# Minibinder substitutions against a bacterial CYTH domain-containing protein

A tyrosine marked the binding site on this bacterial CYTH domain-containing protein. It lay in a run of aromatic residues along a strand, and a 65-residue minibinder met both its ring and its backbone. All structures and effects described here were computed, with designs judged at their predicted interfaces, and none was measured.

Target sequence: MYIMEIEAKFLIENPNELESFLNNFVNPIELEINDIYFDDNYLNLLKNYHCAFRIRKENEKFYFTIKRKLQDNNNLFKRIEIEKEITSGIYEKLKKSEFYFCFDNIKIKIFPIIEIFLKRKLYLIGNLKVSSDKVIFNDRITMNFLEIEGNENDILEFINNLRKHFNLVEWKISKLETALKFNYGFY

Starting binder sequence: GIEISYTVEEGENSITLIVRVRDEEEGIITTYTQSVTLRELTEDDEDGDVPYRLDVSFTEERERI

The two are predicted to dock like this:
Amino acid sequence: MYIMEIEAKFLIENPNELESFLNNFVNPIELEINDIYFDDNYLNLLKNYHCAFRIRKENEKFYFTIKRKLQDNNNLFKRIEIEKEITSGIYEKLKKSEFYFCFDNIKIKIFPIIEIFLKRKLYLIGNLKVSSDKVIFNDRITMNFLEIEGNENDILEFINNLRKHFNLVEWKISKLETALKFNYGFY
Amino acid sequence: GIEISYTVEEGENSITLIVRVRDEEEGIITTYTQSVTLRELTEDDEDGDVPYRLDVSFTEERERI
């Protein structure tokens, strides 16, 4: 588990060719993931507190996750992530609920705002987590992403190698932010 | 260099992550603490209009080496 999440994200034009390339390194772990993100009507968690809360179903395991952007002055694209496994019973209750998110002197009521389904092929290559994601937004729009997570130098070296074989189109916003753009009423 | 270490303290309905970032060049240790507790609420609770409450804490402390 990385305490600081550092990652690069790209839109993939040819997922089959990319996956064939990645299969030369290791066999992938195949995951079916359903993410439900929570916020209020004003997106206060995202916009004012610079964090994201989600519950995740990953195959037969269930989690909640909080990601917080670091306010560090060195301009690194780093987040502190905390993730806890929960029971399916708690997952199902949270999925259908409004509940309070309490931080310092702030109490806000949050509720499901976005659901994202993805099929992930996860390649563990050295210290890198390399993901080929097929993401379905709003049950209509499918996009394919490559995510590379690890330390910065290893990420950059892997990108340089990939660019010898593939045209990588940088995607500079999160999956949550992408989903909000497609949903028209949020962001 | 920079050295990063972490500690995870996990309870049944809670988790705390403590991250220490030691920057030898700047002579600073930064400690990030993130804690989350999931509480089930009842009708008798002040906030009992909803079934759950997440108590979240984010702290950052800096000290010199």

In the starting design, the binder's fourth strand paired with the target's backbone at Tyr100 and Cys102. Its second and third strands covered the target's Ile82, and an acidic loop reached the target's Lys107 and Lys109. Each variant carried one binder substitution and was compared with the current lead, initially the starting design.

## I15L

Given I15L, predicted binding to the target dropped. Ile15, on the binder's second strand, had rested against the target's Ile82 and Lys84, and leucine kept both partners, so the contacts did not explain the loss. Leucine lacks the branch at the beta carbon that suits isoleucine to strands, which may have mattered. Ile15 was retained.

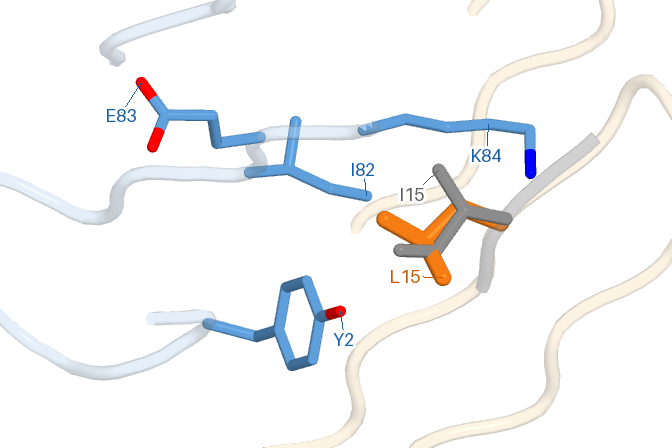
I15L near the target's Tyr2, Ile82 and Lys84, with the old side chain in gray, the new one in orange and target residues in blue. Each close-up shows one of several predicted models, with close polar atoms joined by dashes; the text follows the consensus of the predictions, so the two can differ.

## F58L

With F58L made, binding was expected to be poorer. On the binder's fourth strand, Leu58 still touched the target's Arg68 and Phe103, as Phe58 had, but nearby binder Val56 lost contact with the target's Ile66. A flat ring probably fitted against the arginine and phenylalanine better than the smaller leucine did. Phe58 stayed.

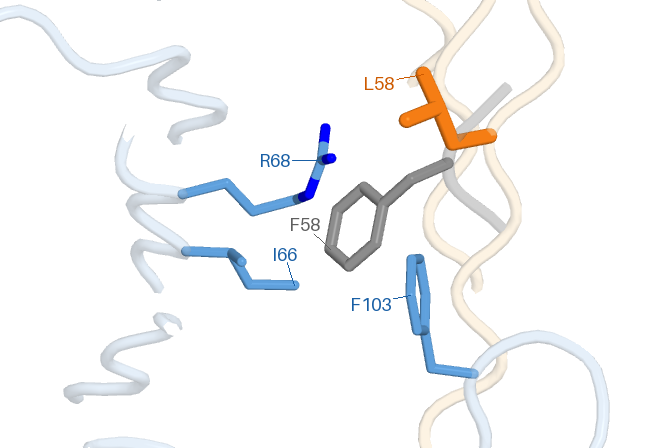
F58L with the target's Ile66, Arg68 and Phe103.

## Y6L

After Y6L, the binder was predicted to bind far more loosely, and it could no longer be placed on the target with confidence. Tyr6, on the binder's first strand, had made no consistent target contact, so no lost interaction accounted for this. The ring may have supported the binder's own sheet. The substitution was dropped.

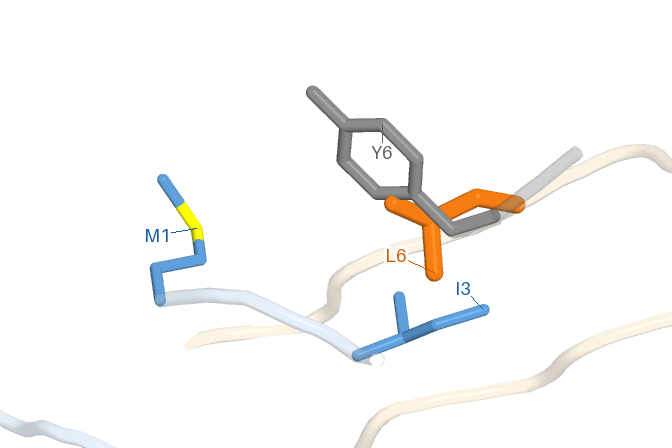
Y6L with the target's Met1 and Ile3.

## V56K

With V56K, computed binding came out much weaker than for the current lead, and the binding arrangement became uncertain. Binder Val56 had pressed against the target's Ile66 and Phe101 while its backbone hydrogen-bonded to Cys102. A long, charged lysine was probably hard to accommodate in this hydrophobic spot on the paired strand. Valine was kept.

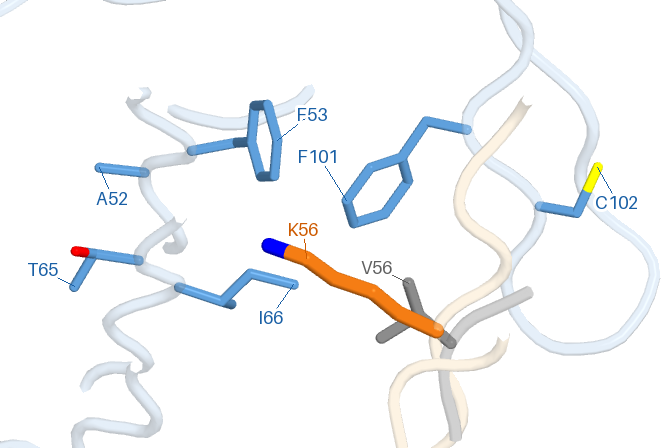
V56K, laid onto the earlier design's pose, with target residues including Phe53, Ile66, Phe101 and Cys102.

## G11W

The takeaway for G11W was that predicted binding held roughly steady. Gly11, in a binder loop, had formed a backbone hydrogen bond to the target's Lys84, whereas tryptophan found no lasting partner. Elsewhere, binder Val19 gained contact with the target's Ile80, and binder Val21 with the target's Met4. These changes may have offset one another, and the current lead kept its glycine.

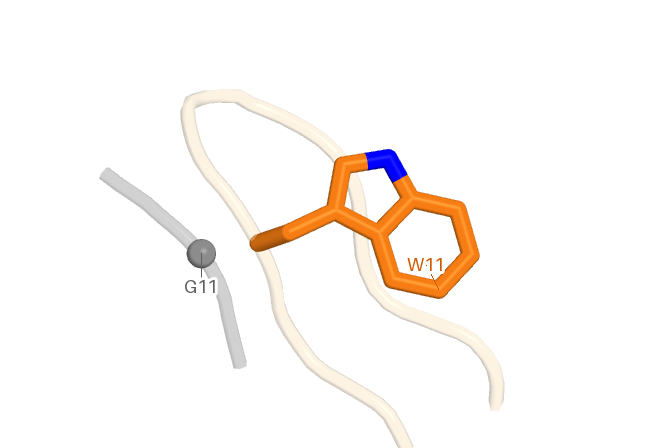
G11W, with no target residue close enough to be drawn.

## D55F

Predicted binding fell sharply given D55F, leaving no reliable model of the complex. Asp55, on the binder's fourth strand, had only grazed the target's Cys102, too little to explain the result. Side chains alternate faces along a strand, so this one would point away from its hydrophobic neighbors at 54 and 56. A bulky ring on that face may have disturbed the fold or the strand pairing. Asp55 remained.

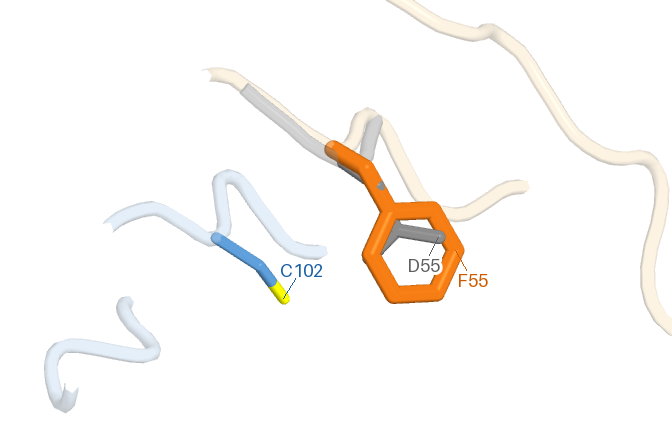
D55F beside the target's Cys102.

## Q34L

Once Q34L was made, binding was predicted to be better. Gln34, on the binder's third strand, had touched the target's Ile82, and leucine reached Ile80 as well. Replacing a polar amide with hydrocarbon plausibly suited these isoleucines.

Binder Leu17 also picked up the target's Ile80, binder Val19 met the target's Met4, and binder Glu10 hydrogen-bonded to the target's Tyr2. Binder Gly11 lost its bond to the target's Lys84, and binder Leu54 moved off the target's Phe99. This variant became the current lead.

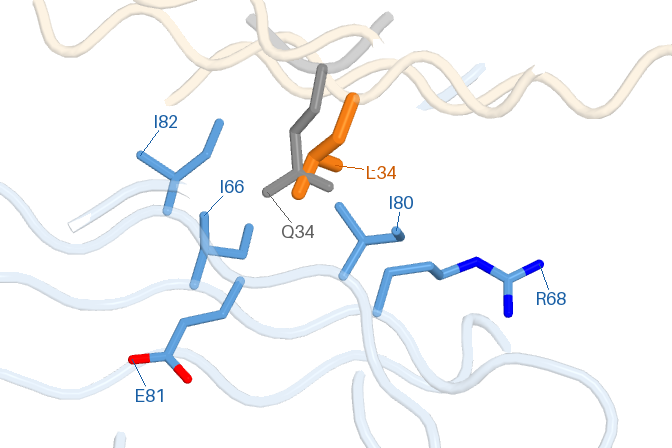
Q34L with target residues including Ile80, Glu81 and Ile82.

## L54I

After L54I, the binder was predicted to bind more loosely. Leu54, in the middle of the binder's paired strand, had lain against the target's Phe53 and Phe101, with backbone hydrogen bonds to Tyr100 and Cys102. Isoleucine kept all of these and added Phe99, so the contacts alone gave no reason for the decline. Its shape may have fitted the aromatic cluster less comfortably. Leu54 was retained.

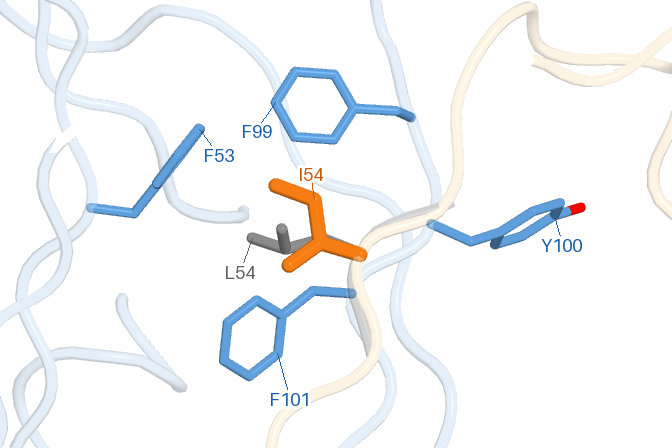
L54I with the target's Phe53, Phe99, Tyr100 and Phe101.

## Y52F

With Y52F, modelled binding came out stronger than for the current lead. Tyr52, at the start of the binder's fourth strand, had nestled against the target's Lys93, Leu94 and Phe99, with its backbone bonded to Tyr100. Phenylalanine preserved these contacts and also reached Ile90. Removing the hydroxyl probably let the ring settle better into this largely nonpolar pocket between helix and strand.

Binder Leu54 regained the target's Phe99, although binder Arg53 came close to the like-charged Lys107 of the target. Y52F was carried forward alongside Q34L.

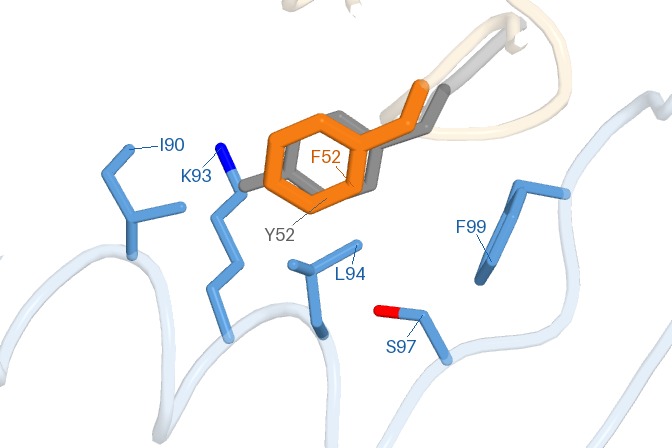
Y52F with the target's Ile90, Lys93, Leu94, Ser97 and Phe99.

## I15T

For I15T, the prediction was that binding improved. In the current lead, binder Ile15 had touched the target's Tyr2, Ile82 and Lys84. Threonine kept the first two contacts and turned the third into a hydrogen bond. Binder Glu10 gained a salt bridge to the same lysine while losing its packing against the target's Tyr2, and binder Leu34 reached the target's Glu81.

Unlike the leucine tried earlier, threonine preserved beta branching and offered a hydroxyl, a combination that seemed to suit a strand position beside a lysine. I15T joined Q34L and Y52F in the current lead.

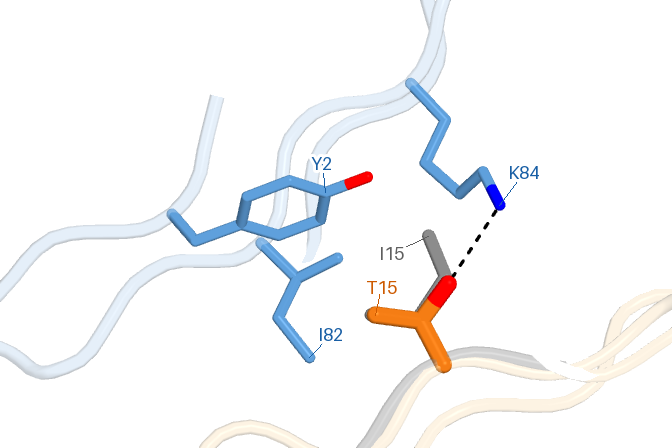
I15T with the target's Tyr2, Ile82 and Lys84.

## R53K

Given R53K, computed binding stayed about level. Arg53, on the binder's fourth strand, had lain against the target's Cys102 and near its Lys107. Lysine kept the cysteine contact and avoided the close approach of like charges. That brought no evident benefit, suggesting that the repulsion had cost little. Arg53 stayed.

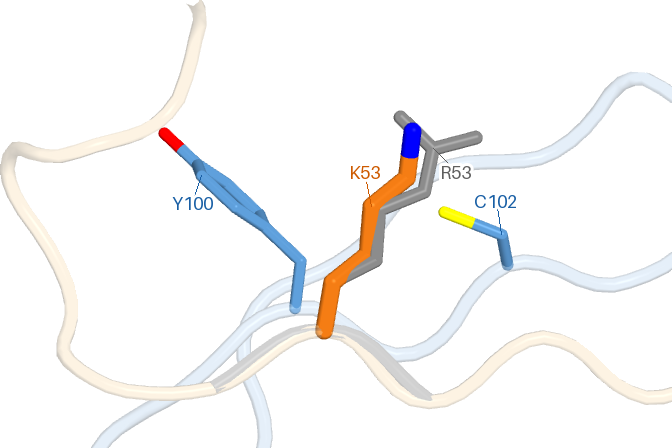
R53K with the target's Tyr100 and Cys102.

## L34K

With L34K in place, binding was expected to be far poorer, and no trustworthy placement of the binder emerged. Binder Leu34 had covered the target's Ile80, Glu81 and Ile82. Despite the neighboring glutamate, lysine probably put a charge over a hydrophobic surface. This reading fitted the whole series, in which nonpolar leucine fared best, polar glutamine next and charged lysine worst. Leu34 was kept.

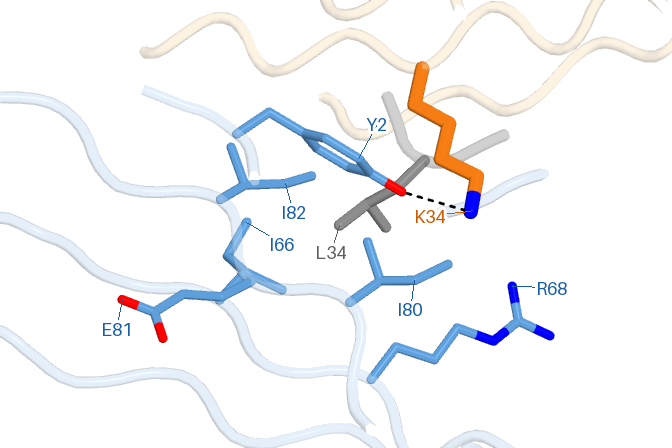
L34K with target residues including Arg68, Ile80, Glu81 and Ile82.

## V36I

After V36I, the binder was expected to bind less tightly. On the binder's third strand, Ile36 touched the same target residues as Val36 had: Phe64, Ile66 and Ile82. Around it, however, the binder's Leu34, Leu38 and Val56 lost the target's Glu81, Leu94 and Ile66, respectively. The extra carbon may have propped apart surfaces that already fitted snugly. The current lead kept valine.

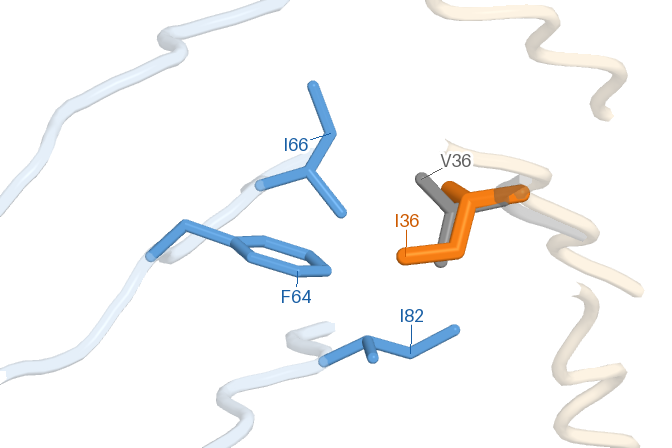
V36I with the target's Phe64, Ile66 and Ile82.

## F52L

With F52L, predicted binding came out far weaker than for the current lead. At binder position 52, leucine kept the target's Lys93, Leu94 and Phe99 and the backbone bond to Tyr100, but fell short of Ile90. Binder Asp49 stopped packing against the target's Tyr100, while binder Arg53 began to. Tyrosine had also missed Ile90, so the size of the drop suggested that the aromatic ring itself mattered. Phe52 remained.

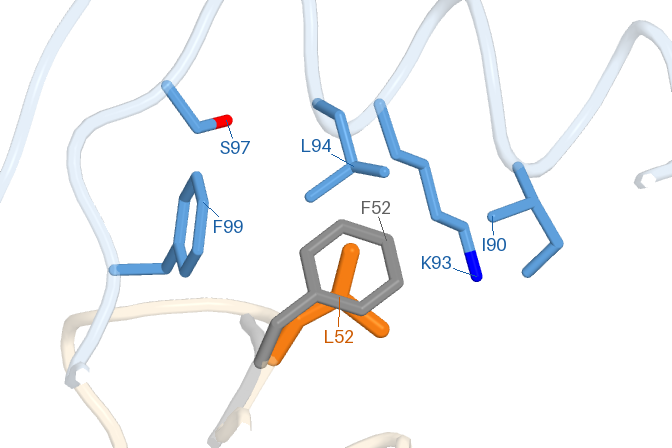
F52L with the target's Ile90, Lys93, Leu94, Ser97 and Phe99.

## V56T

The takeaway for V56T was that modelled binding deteriorated. Binder Val56 had contacted the target's Ile66, Phe101 and Phe103. Threonine lost Phe103, though it kept the strand pairing and added a hydrogen bond to the backbone of the target's Cys102. The binder's Val21, Leu34 and Leu38 also lost the target's Met4, Glu81 and Leu94, respectively. As with lysine, polarity seemed unwelcome here, even in a side chain shaped like valine. Val56 was retained.

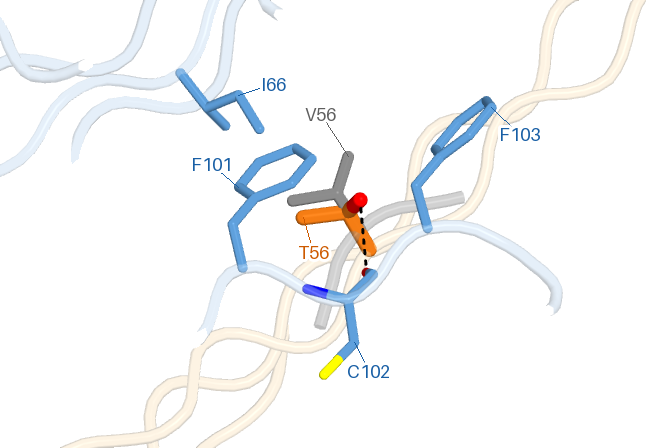
V56T with the target's Ile66, Phe101, Cys102 and Phe103.

## D49E

Predicted binding was essentially unchanged by D49E. Asp49, in the binder's acidic loop, had packed against and hydrogen-bonded to the target's Tyr100, and had formed a salt bridge with Lys109. The longer glutamate kept both tyrosine interactions but lost the bridge, which therefore seemed to contribute little. Asp49 stayed.

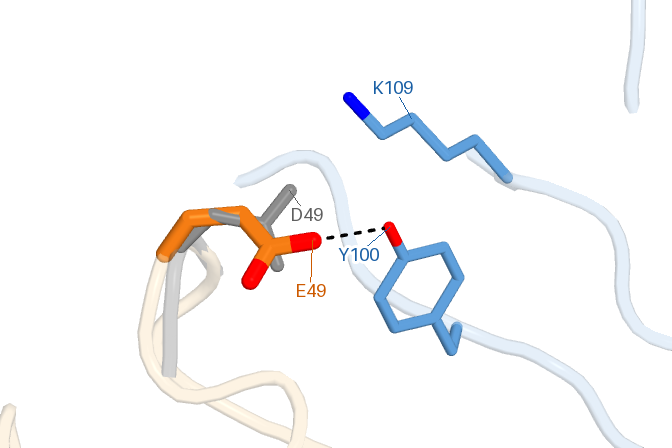
D49E with the target's Tyr100 and Lys109.

## The resulting design

The best design combined Q34L, Y52F and I15T. It was predicted to bind far better than the starting design, and its interface was modelled with confidence.

Final binder sequence: GIEISYTVEEGENSTTLIVRVRDEEEGIITTYTLSVTLRELTEDDEDGDVPFRLDVSFTEERERI

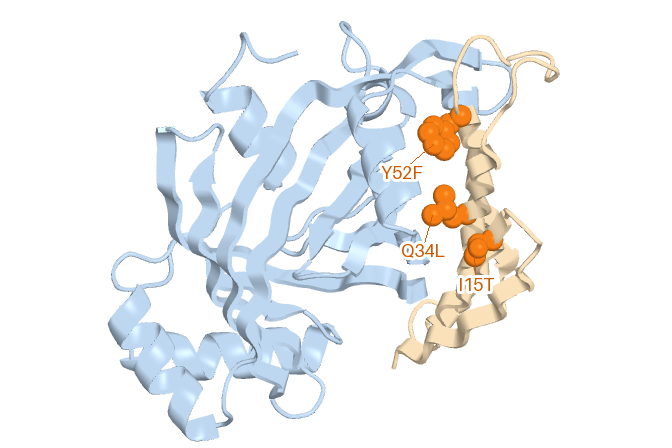
The whole final complex, with the target in pale blue, the binder in pale orange and the side chains that differ from the start as orange spheres.

## What the predictions favored

The predictions favored a binder strand paired with the target's Tyr100 and Cys102, carrying well-fitted hydrophobic side chains on one face. Phenylalanine did best at binder position 52, against the target's Ile90, Leu94 and Phe99. Leucine suited position 54 against the target's Phe53 and Phe101, valine suited 56 against its Ile66 and Phe101, and phenylalanine suited 58 against its Arg68 and Phe103.

Over the target's Ile80 and Ile82, leucine was preferred at binder position 34, with a compact valine next to it at 36. Beside the target's Lys84, binder position 15 did best with threonine, which is both beta-branched and able to hydrogen-bond. Binder positions 11, 49 and 53 tolerated the substitutions tried without a predicted gain.

The changes to avoid most were lysine at binder position 34 or 56, leucine in place of the ring at 52, and phenylalanine at 55. Replacing binder Tyr6 with leucine was also very costly in the predictions, and that tyrosine lay against the target's Ile3 and Met4 in the final complex. Even conservative swaps (I15L, V36I, L54I and V56T) lowered predicted binding, so exact shape and polarity appeared to matter more than simply adding a contact.